# Mutating a minibinder against RspR

The target is the HTH-type transcriptional repressor RspR from Betaproteobacteria.

Target sequence: MPETRVVSRGCDGPGRPIGAAAPGEPLPQSSAAPARAPSFSHELGRFFAELKSPVSTAFSPLPSPSADPLADLSQNERAYSLLKDRLTTLAYRPGDYLNTATLVSDLGVGRTPVNHALHRLATEGLVQIIPRKGVVVAPLSIDDALALIDVRLANELLCARLVAPAITAEQIADVRRAAHDFDAAVATRSMPHIMNCDRLFHEQIAAVSGNPVLTEILRVLHARSQRFWAISLASEGHLEEVSREHAAIVEALAANDSGAAERAVETHVLSFRKALLRG

Starting binder: MKKFSFVFKKPSWYNQPNPDGSDDTEFEIVVLKDKKGKTDIAFVDPDSEELKELENDPDLELIKKIHIRFEKQ

Modelled complex:
Amino acid sequence: MPETRVVSRGCDGPGRPIGAAAPGEPLPQSSAAPARAPSFSHELGRFFAELKSPVSTAFSPLPSPSADPLADLSQNERAYSLLKDRLTTLAYRPGDYLNTATLVSDLGVGRTPVNHALHRLATEGLVQIIPRKGVVVAPLSIDDALALIDVRLANELLCARLVAPAITAEQIADVRRAAHDFDAAVATRSMPHIMNCDRLFHEQIAAVSGNPVLTEILRVLHARSQRFWAISLASEGHLEEVSREHAAIVEALAANDSGAAERAVETHVLSFRKALLRG
Amino acid sequence: MKKFSFVFKKPSWYNQPNPDGSDDTEFEIVVLKDKKGKTDIAFVDPDSEELKELENDPDLELIKKIHIRFEKQ
Repeated sequence: MPETRVVSRGCDGPGRPIGAAAPGEPLPQSSAAPARAPSFSHELGRFFAELKSPVSTAFSPLPSPSADPLADLSQNERAYSLLKDRLTTLAYRPGDYLNTATLVSDLGVGRTPVNHALHRLATEGLVQIIPRKGVVVAPLSIDDALALIDVRLANELLCARLVAPAITAEQIADVRRAAHDFDAAVATRSMPHIMNCDRLFHEQIAAVSGNPVLTEILRVLHARSQRFWAISLASEGHLEEVSREHAAIVEALAANDSGAAERAVETHVLSFRKALLRG
Repeated sequence: MKKFSFVFKKPSWYNQPNPDGSDDTEFEIVVLKDKKGKTDIAFVDPDSEELKELENDPDLELIKKIHIRFEKQ
């Protein structure tokens, strides 16, 4: 059953939606091919080709040859993982309504698992359940990103402070391996692979904190931040900045230096903010 | 203004259409700055009237335009 989506804009805040049609005129139908920038697109054309790489499989470990990598999960966890993947990769557009019957059909899972997953995702800030109206993909704005970054900064600084004095040589080796895997992922230029390796790097560090409340908070904050990655990585040189910032964090942790770790983390979080705002 | 494009292939085991029933999703993310220096983002369809209005608004500077496309394998 086809769905006509009225909300094609990312704005749902107070005031007018952006790009409203002129009064009294019907909305035009686009038939034009997608825009493609010529010379700058040539540099991003290499980026295009690399992003079309088959490494864009699921965010989890490699599946069996013909298998769904989520086959061993309960229907609840399967629904949650599939929806979260589509939300964090922007396959579901921020501000769009989601039709539950369509999701049940699309995901191949039952209605109850889809509803449980949507409620879980709503508590995590990735969707909004609007009473009597339905479910909407949580809108994005720069103000939301800045608010999120404030909370990220406080919690990641706490994480650095807990981890730096406690991390062992064996744990540092694991963190170094995660940082290396991120750098290798950058070389493949596969954005899903890069995003997954970034997540694993941060999760490896958070696990050392010994604080499951903090770990869960950071997991949620990271997922919400991932929806801005297309904007931050559409900033020249930012991937290289991230590689250097990861290295600085690793070296501060290897030195068991809480002050250096906090400074490296602060630089990294604020670098993300800067990348969102620059051209 | 910088223009970027990201193209993703759906994994082969993801054979479901988007919530609107389409096999492909494509849209543009535009990063805009107003005359007071405030930055924000919008999600618009490629070549839409909404995009034209944003591009031609004299009170807005378009900082980045990012094309997102998901393709069926």

All structures and binding outcomes here are computational predictions, not measurements.

## Trial 1: F43L and K64N

Binder F43 rests against target R93, P94 and L140, while binder K64 hydrogen-bonds to the target backbone at I231, A234, A275 and R278. The double mutant underperforms in silico, so the starting design remains the reference. No reliable binding pose emerges. Losing the ring, the lysine's reach, or both could be responsible.

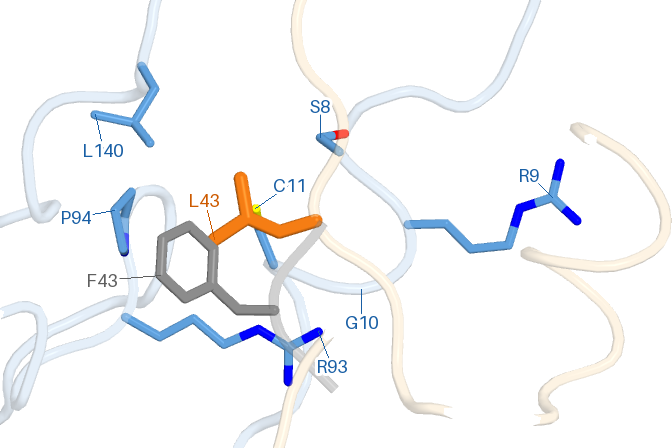
F43L near target R93, P94 and L140, with the old side chain gray, the new one orange and target residues blue. Only one of the repeated predictions is pictured each time, with dashes for its possible hydrogen bonds; the description keeps to bonds found in a majority of the models.

## Trial 2: S5T and K10L

On the binder's first strand, S5 grazes target F48 and K10 has no stable partner. This pair is superior by the score and becomes the reference. The binder shifts, and T5 meets target K52 through packing and a backbone-to-backbone hydrogen bond, while L10 remains free. Threonine's preference for strands may help, though the two effects cannot be separated.

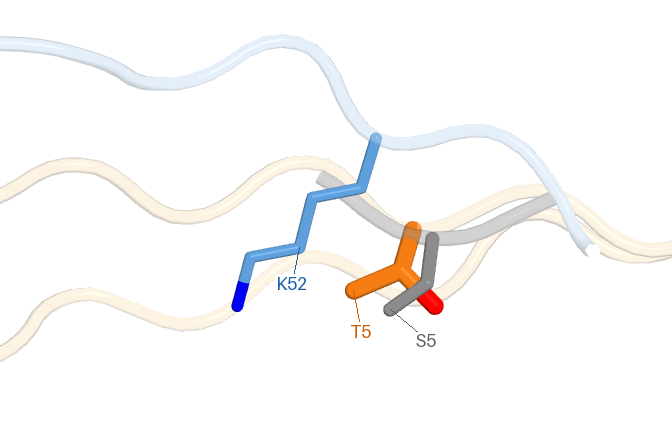
S5T beside target K52, with the old binder overlaid on the new pose.

## Trial 3: P17E and L54H

Binder loop residue P17 brushes target D106, and L54, in the binder's helix, makes no lasting contact. The result is a tie in silico, and the reference stays. The binder docks differently, with E17 near target D106. These like charges should repel, yet no net cost shows.

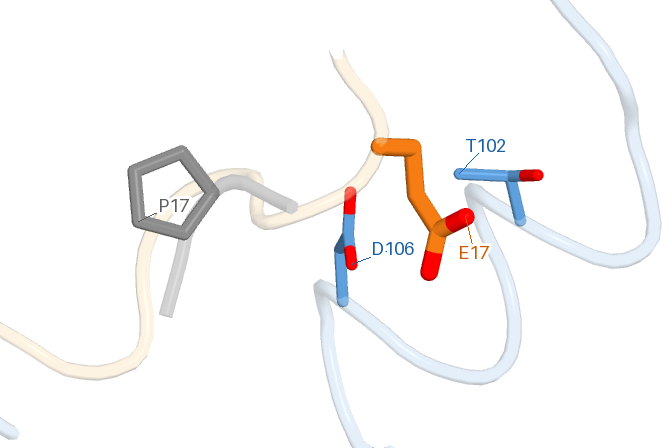
P17E with target T102 and D106.

## Trial 4: F27Y

F27, on the binder's second strand, lies against target L90 and R93. Tyrosine proves inferior by the score and is dropped. It keeps the R93 contact and hydrogen-bonds to the L90 backbone, but the pose moves and binder W13 leaves target P69. The new bond may not repay that rearrangement.

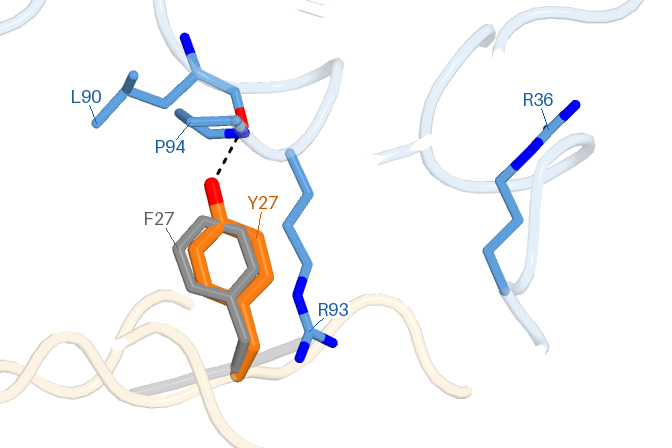
F27Y among target L90, R93 and P94.

## Trial 5: F8M

In the binder's first strand, F8 contacts target A49 and M191. Methionine outperforms it in silico and is carried forward. M8 reaches target T4, M191, P192 and W229, and the adjusted pose brings binder F6 onto target V6. A flexible hydrophobic chain probably fits this patch better than a rigid ring.

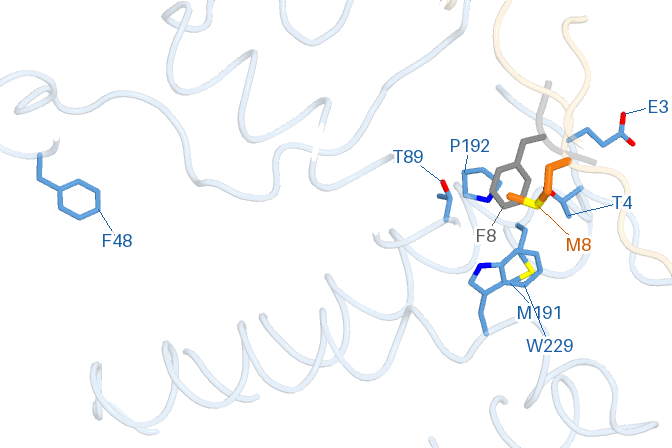
F8M with target T4, M191, P192 and W229.

## Trial 6: S12D and T39K

Binder S12 sits in a loop without a regular partner, while third-strand T39 touches target I142 and L277. The mutant is about level by the score and is not kept. K39 gives up I142 but hydrogen-bonds to the L277 backbone, and binder D40 bonds to the I142 backbone. Binder F6 loses target V6, so gains and losses may cancel.

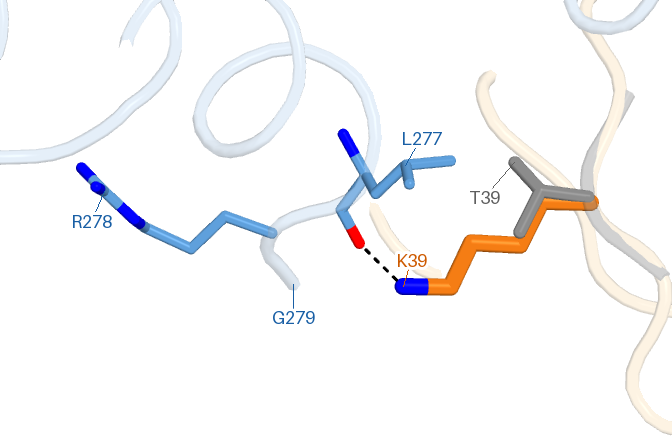
T39K beside target L277, R278 and G279.

## Trial 7: L10R and K38Y

Binder L10 has no consistent contact, whereas K38, on the third strand, forms a salt bridge with target D143. Together the mutations underperform in silico, leaving the reference unchanged. The binder sits differently, and neither new residue holds the target. The broken charge pair is a plausible cause, although L10R may contribute.

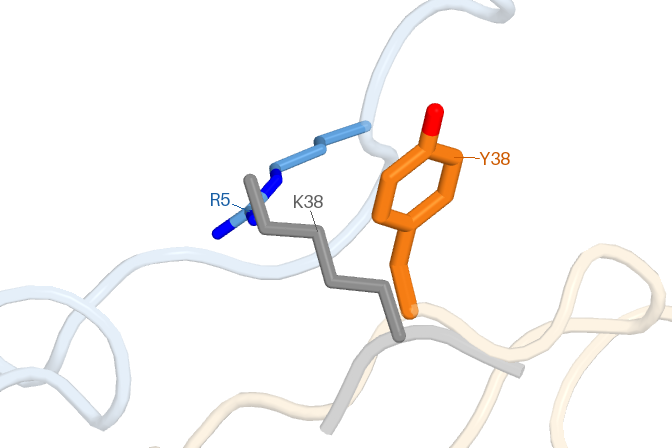
K38Y with target R5.

## Trial 8: P17I

This mutation replaces the binder's loop proline, which only skims target D106. By the score it is inferior, so proline stays. Isoleucine makes the same marginal contact in a different pose, and the contacts do not explain why it fares worse when the glutamate variant did not.

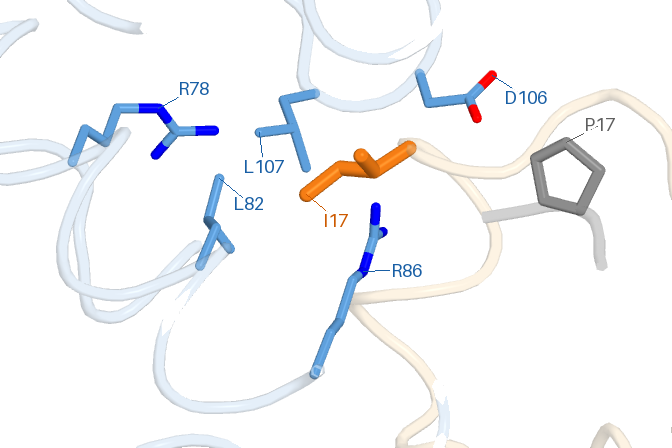
P17I near target L82, R86 and D106.

## Trial 9: F70R

F70, on the binder's fourth strand, covers target L90 and A91. Arginine underperforms by a wide margin in silico and is rejected. R70 finds no steady partner, and the binder adopts another pose. A charged group is probably a poor substitute for a ring on this nonpolar surface.

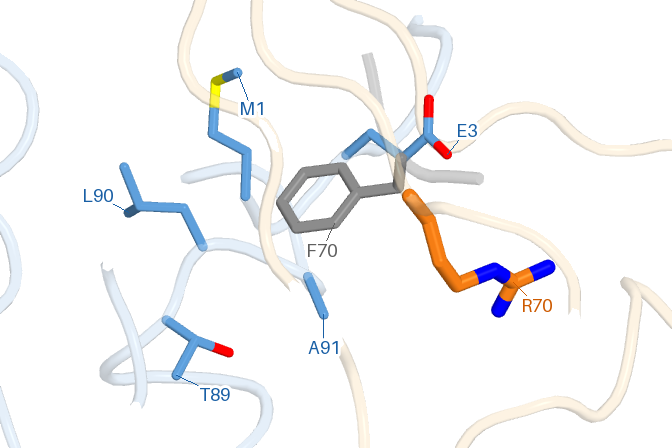
F70R with target T89, L90 and A91.

## Trial 10: E28Q, K65L and I68L

Binder E28, on the second strand, has no lasting contact. On the fourth, K65 lightly touches target D12 and G13, and I68 meets target W229. The triple mutant is superior by the score and takes over as the reference.

L68 now spans target L90, W229 and A230, while Q28 and L65 are unengaged. As the pose shifts, binder F27 picks up target L90, binder F6 leaves target V6, and binder F43 stops packing against target R93. Leucine's shape may fill the hydrophobic site better, but no variant tests it alone.

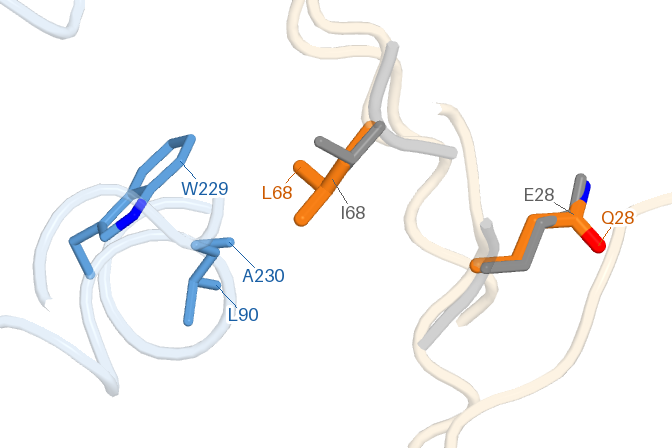
I68L and E28Q, shown with target L90, W229 and A230.

## Trial 11: F4I and V44A

Binder F4, on the first strand, leans on target A234, and V44, on the third, grazes target R93. In silico this pair underperforms, and the reference stands. I4 still reaches A234, but binder F43 loses its backbone hydrogen bond to R93, and binder K64 trades its bond to A234 for one to target I231. Fresh packing, including binder V31 on I231, apparently fails to compensate.

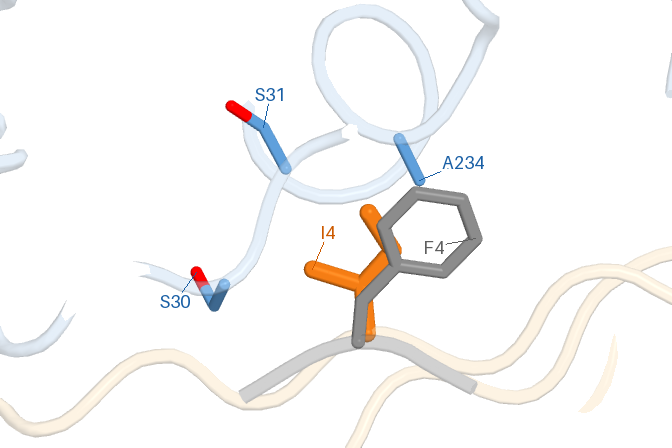
F4I near target S30, S31 and A234.

## Trial 12: K9Q

K9, on the binder's first strand, has no stable target partner. Glutamine performs about equally in silico and is not adopted. It only brushes target G45 and R46, probably too lightly to matter.

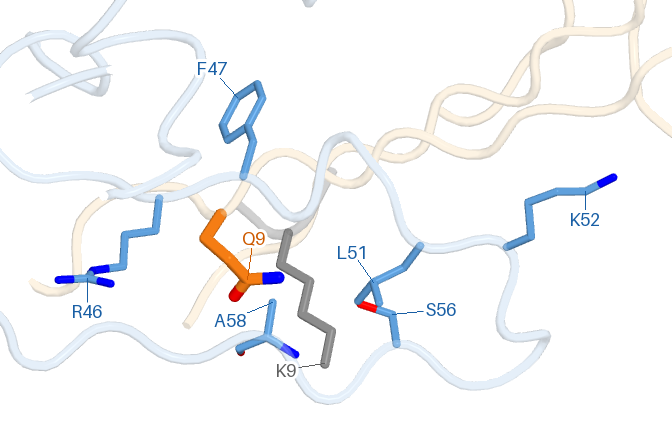
K9Q with target R46, F47 and K52.

## Trial 13: Y14K and F27Y

Binder loop residue Y14 lies against target F48 and R86, and binder F27 against target L90 and R93. The combination outperforms the reference in silico and replaces it. K14 makes no persistent contact, while Y27 again bonds to the L90 backbone and rests on R93. Some packing disappears, including binder W13 on target P69.

F27Y alone was unfavorable in trial 4 with the same hydrogen bond, so the difference may come from Y14K or the mutations adopted in between. The contacts do not settle it.

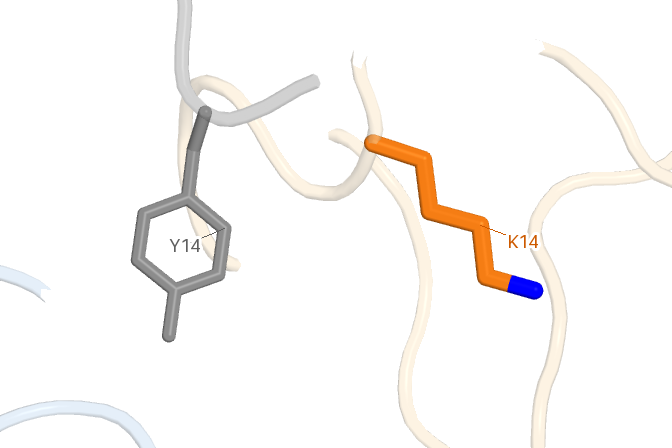
Y14K, with no target residue near enough to draw.

## Trial 14: Y27E and F43H

Binder Y27 engages target L90 and R93. Binder F43 makes a backbone hydrogen bond to R93 and covers target P94 and L140. The mutant is far inferior by the score and is discarded. No dependable pose is predicted, suggesting that this target loop needs at least one of these large rings more than it needs polar partners.

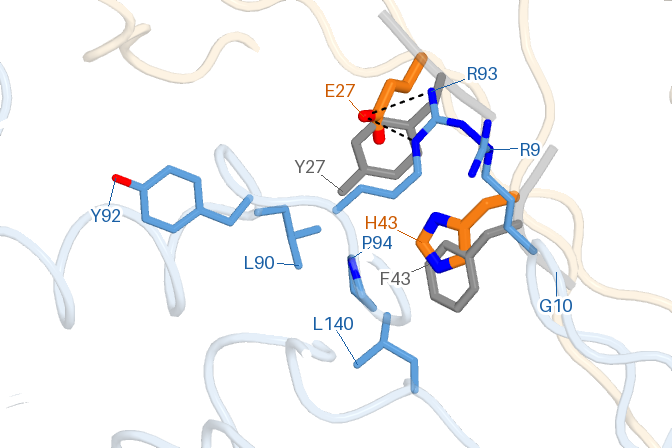
F43H and Y27E with target L90, R93, P94 and L140.

## Trial 15: W13L, Y27F and F70K

Binder loop residue W13 just reaches target R86, Y27 bonds to target L90, and F70 lies across target T89, L90 and A91. This variant underperforms heavily in silico, so none of it is kept. L13 and K70 lack stable contacts, F27 retains only target R93, and binder F6 and M8 both leave target W229. Given trial 9, a charge at position 70 is the leading suspect, though the other mutations may add to the damage.

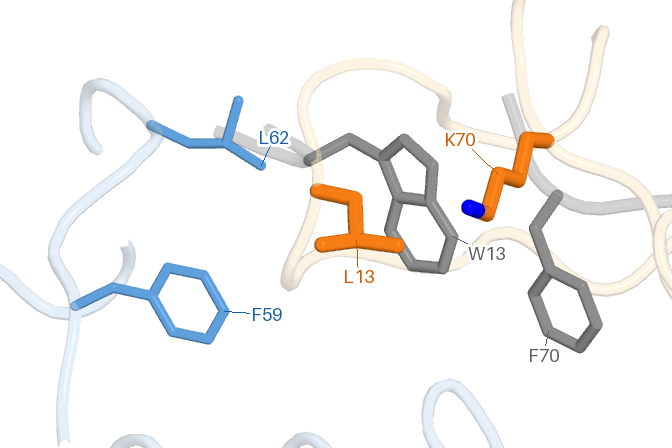
W13L and F70K, shown with target F59 and L62.

## Trial 16: L10E and F43K

In the reference, binder L10 touches target P192, and binder F43 engages target R93, P94 and L140. The pair is greatly inferior by the score, and the reference holds. E10 loses its contact. K43 lies along R93, bonds to the P94 backbone and forms a salt bridge with target D96, but leaves L140. Binder F6 and M8 also lose target W229. The new polar bonds seem unable to replace the hydrophobic packing.

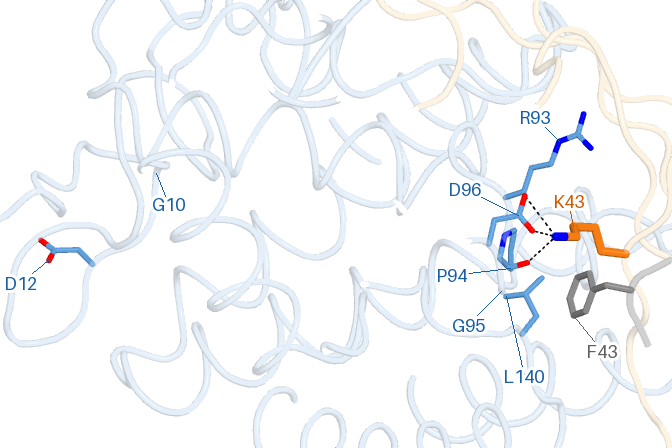
F43K among target R93, P94, D96 and L140.

## What the predictions favor

The best design comes from trial 13 and carries S5T, F8M, K10L, Y14K, F27Y, E28Q, K65L and I68L. It far outperforms the start in silico, with a confidently predicted interface.

Final binder: MKKFTFVMKLPSWKNQPNPDGSDDTEYQIVVLKDKKGKTDIAFVDPDSEELKELENDPDLELIKLIHLRFEKQ

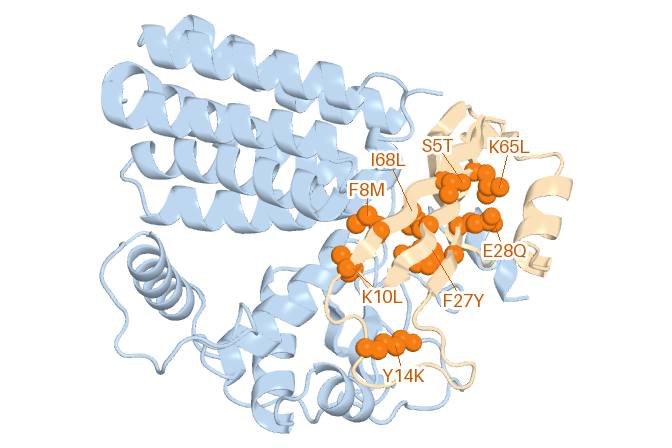
The final complex, with the target pale blue, the binder pale orange and mutated side chains as orange spheres.

The predictions favor binder strands that present hydrophobic side chains to two target regions. Around target T89 to P94, aromatic rings are preferred: phenylalanine at binder positions 43 and 70, and tyrosine or phenylalanine at 27, depending on context. Around target M191, P192 and W229 to A234, the best model uses flexible methionine at binder position 8, supported by nonpolar F4, F6, L10, I29, I66 and L68. Binder I41 adds packing against target L140 to I142.

Polar links complete the modelled interface: binder K38 and D45 pair with target D143 and R93, and binder K64 bonds to the target backbone at A234 and R278. None of these was tested alone.

The predictions argue against putting charged or strongly polar residues in place of the interface rings, even when a salt bridge results. Extra hydrogen bonds do not reliably help, and mutations with little direct contact can still move the whole binder.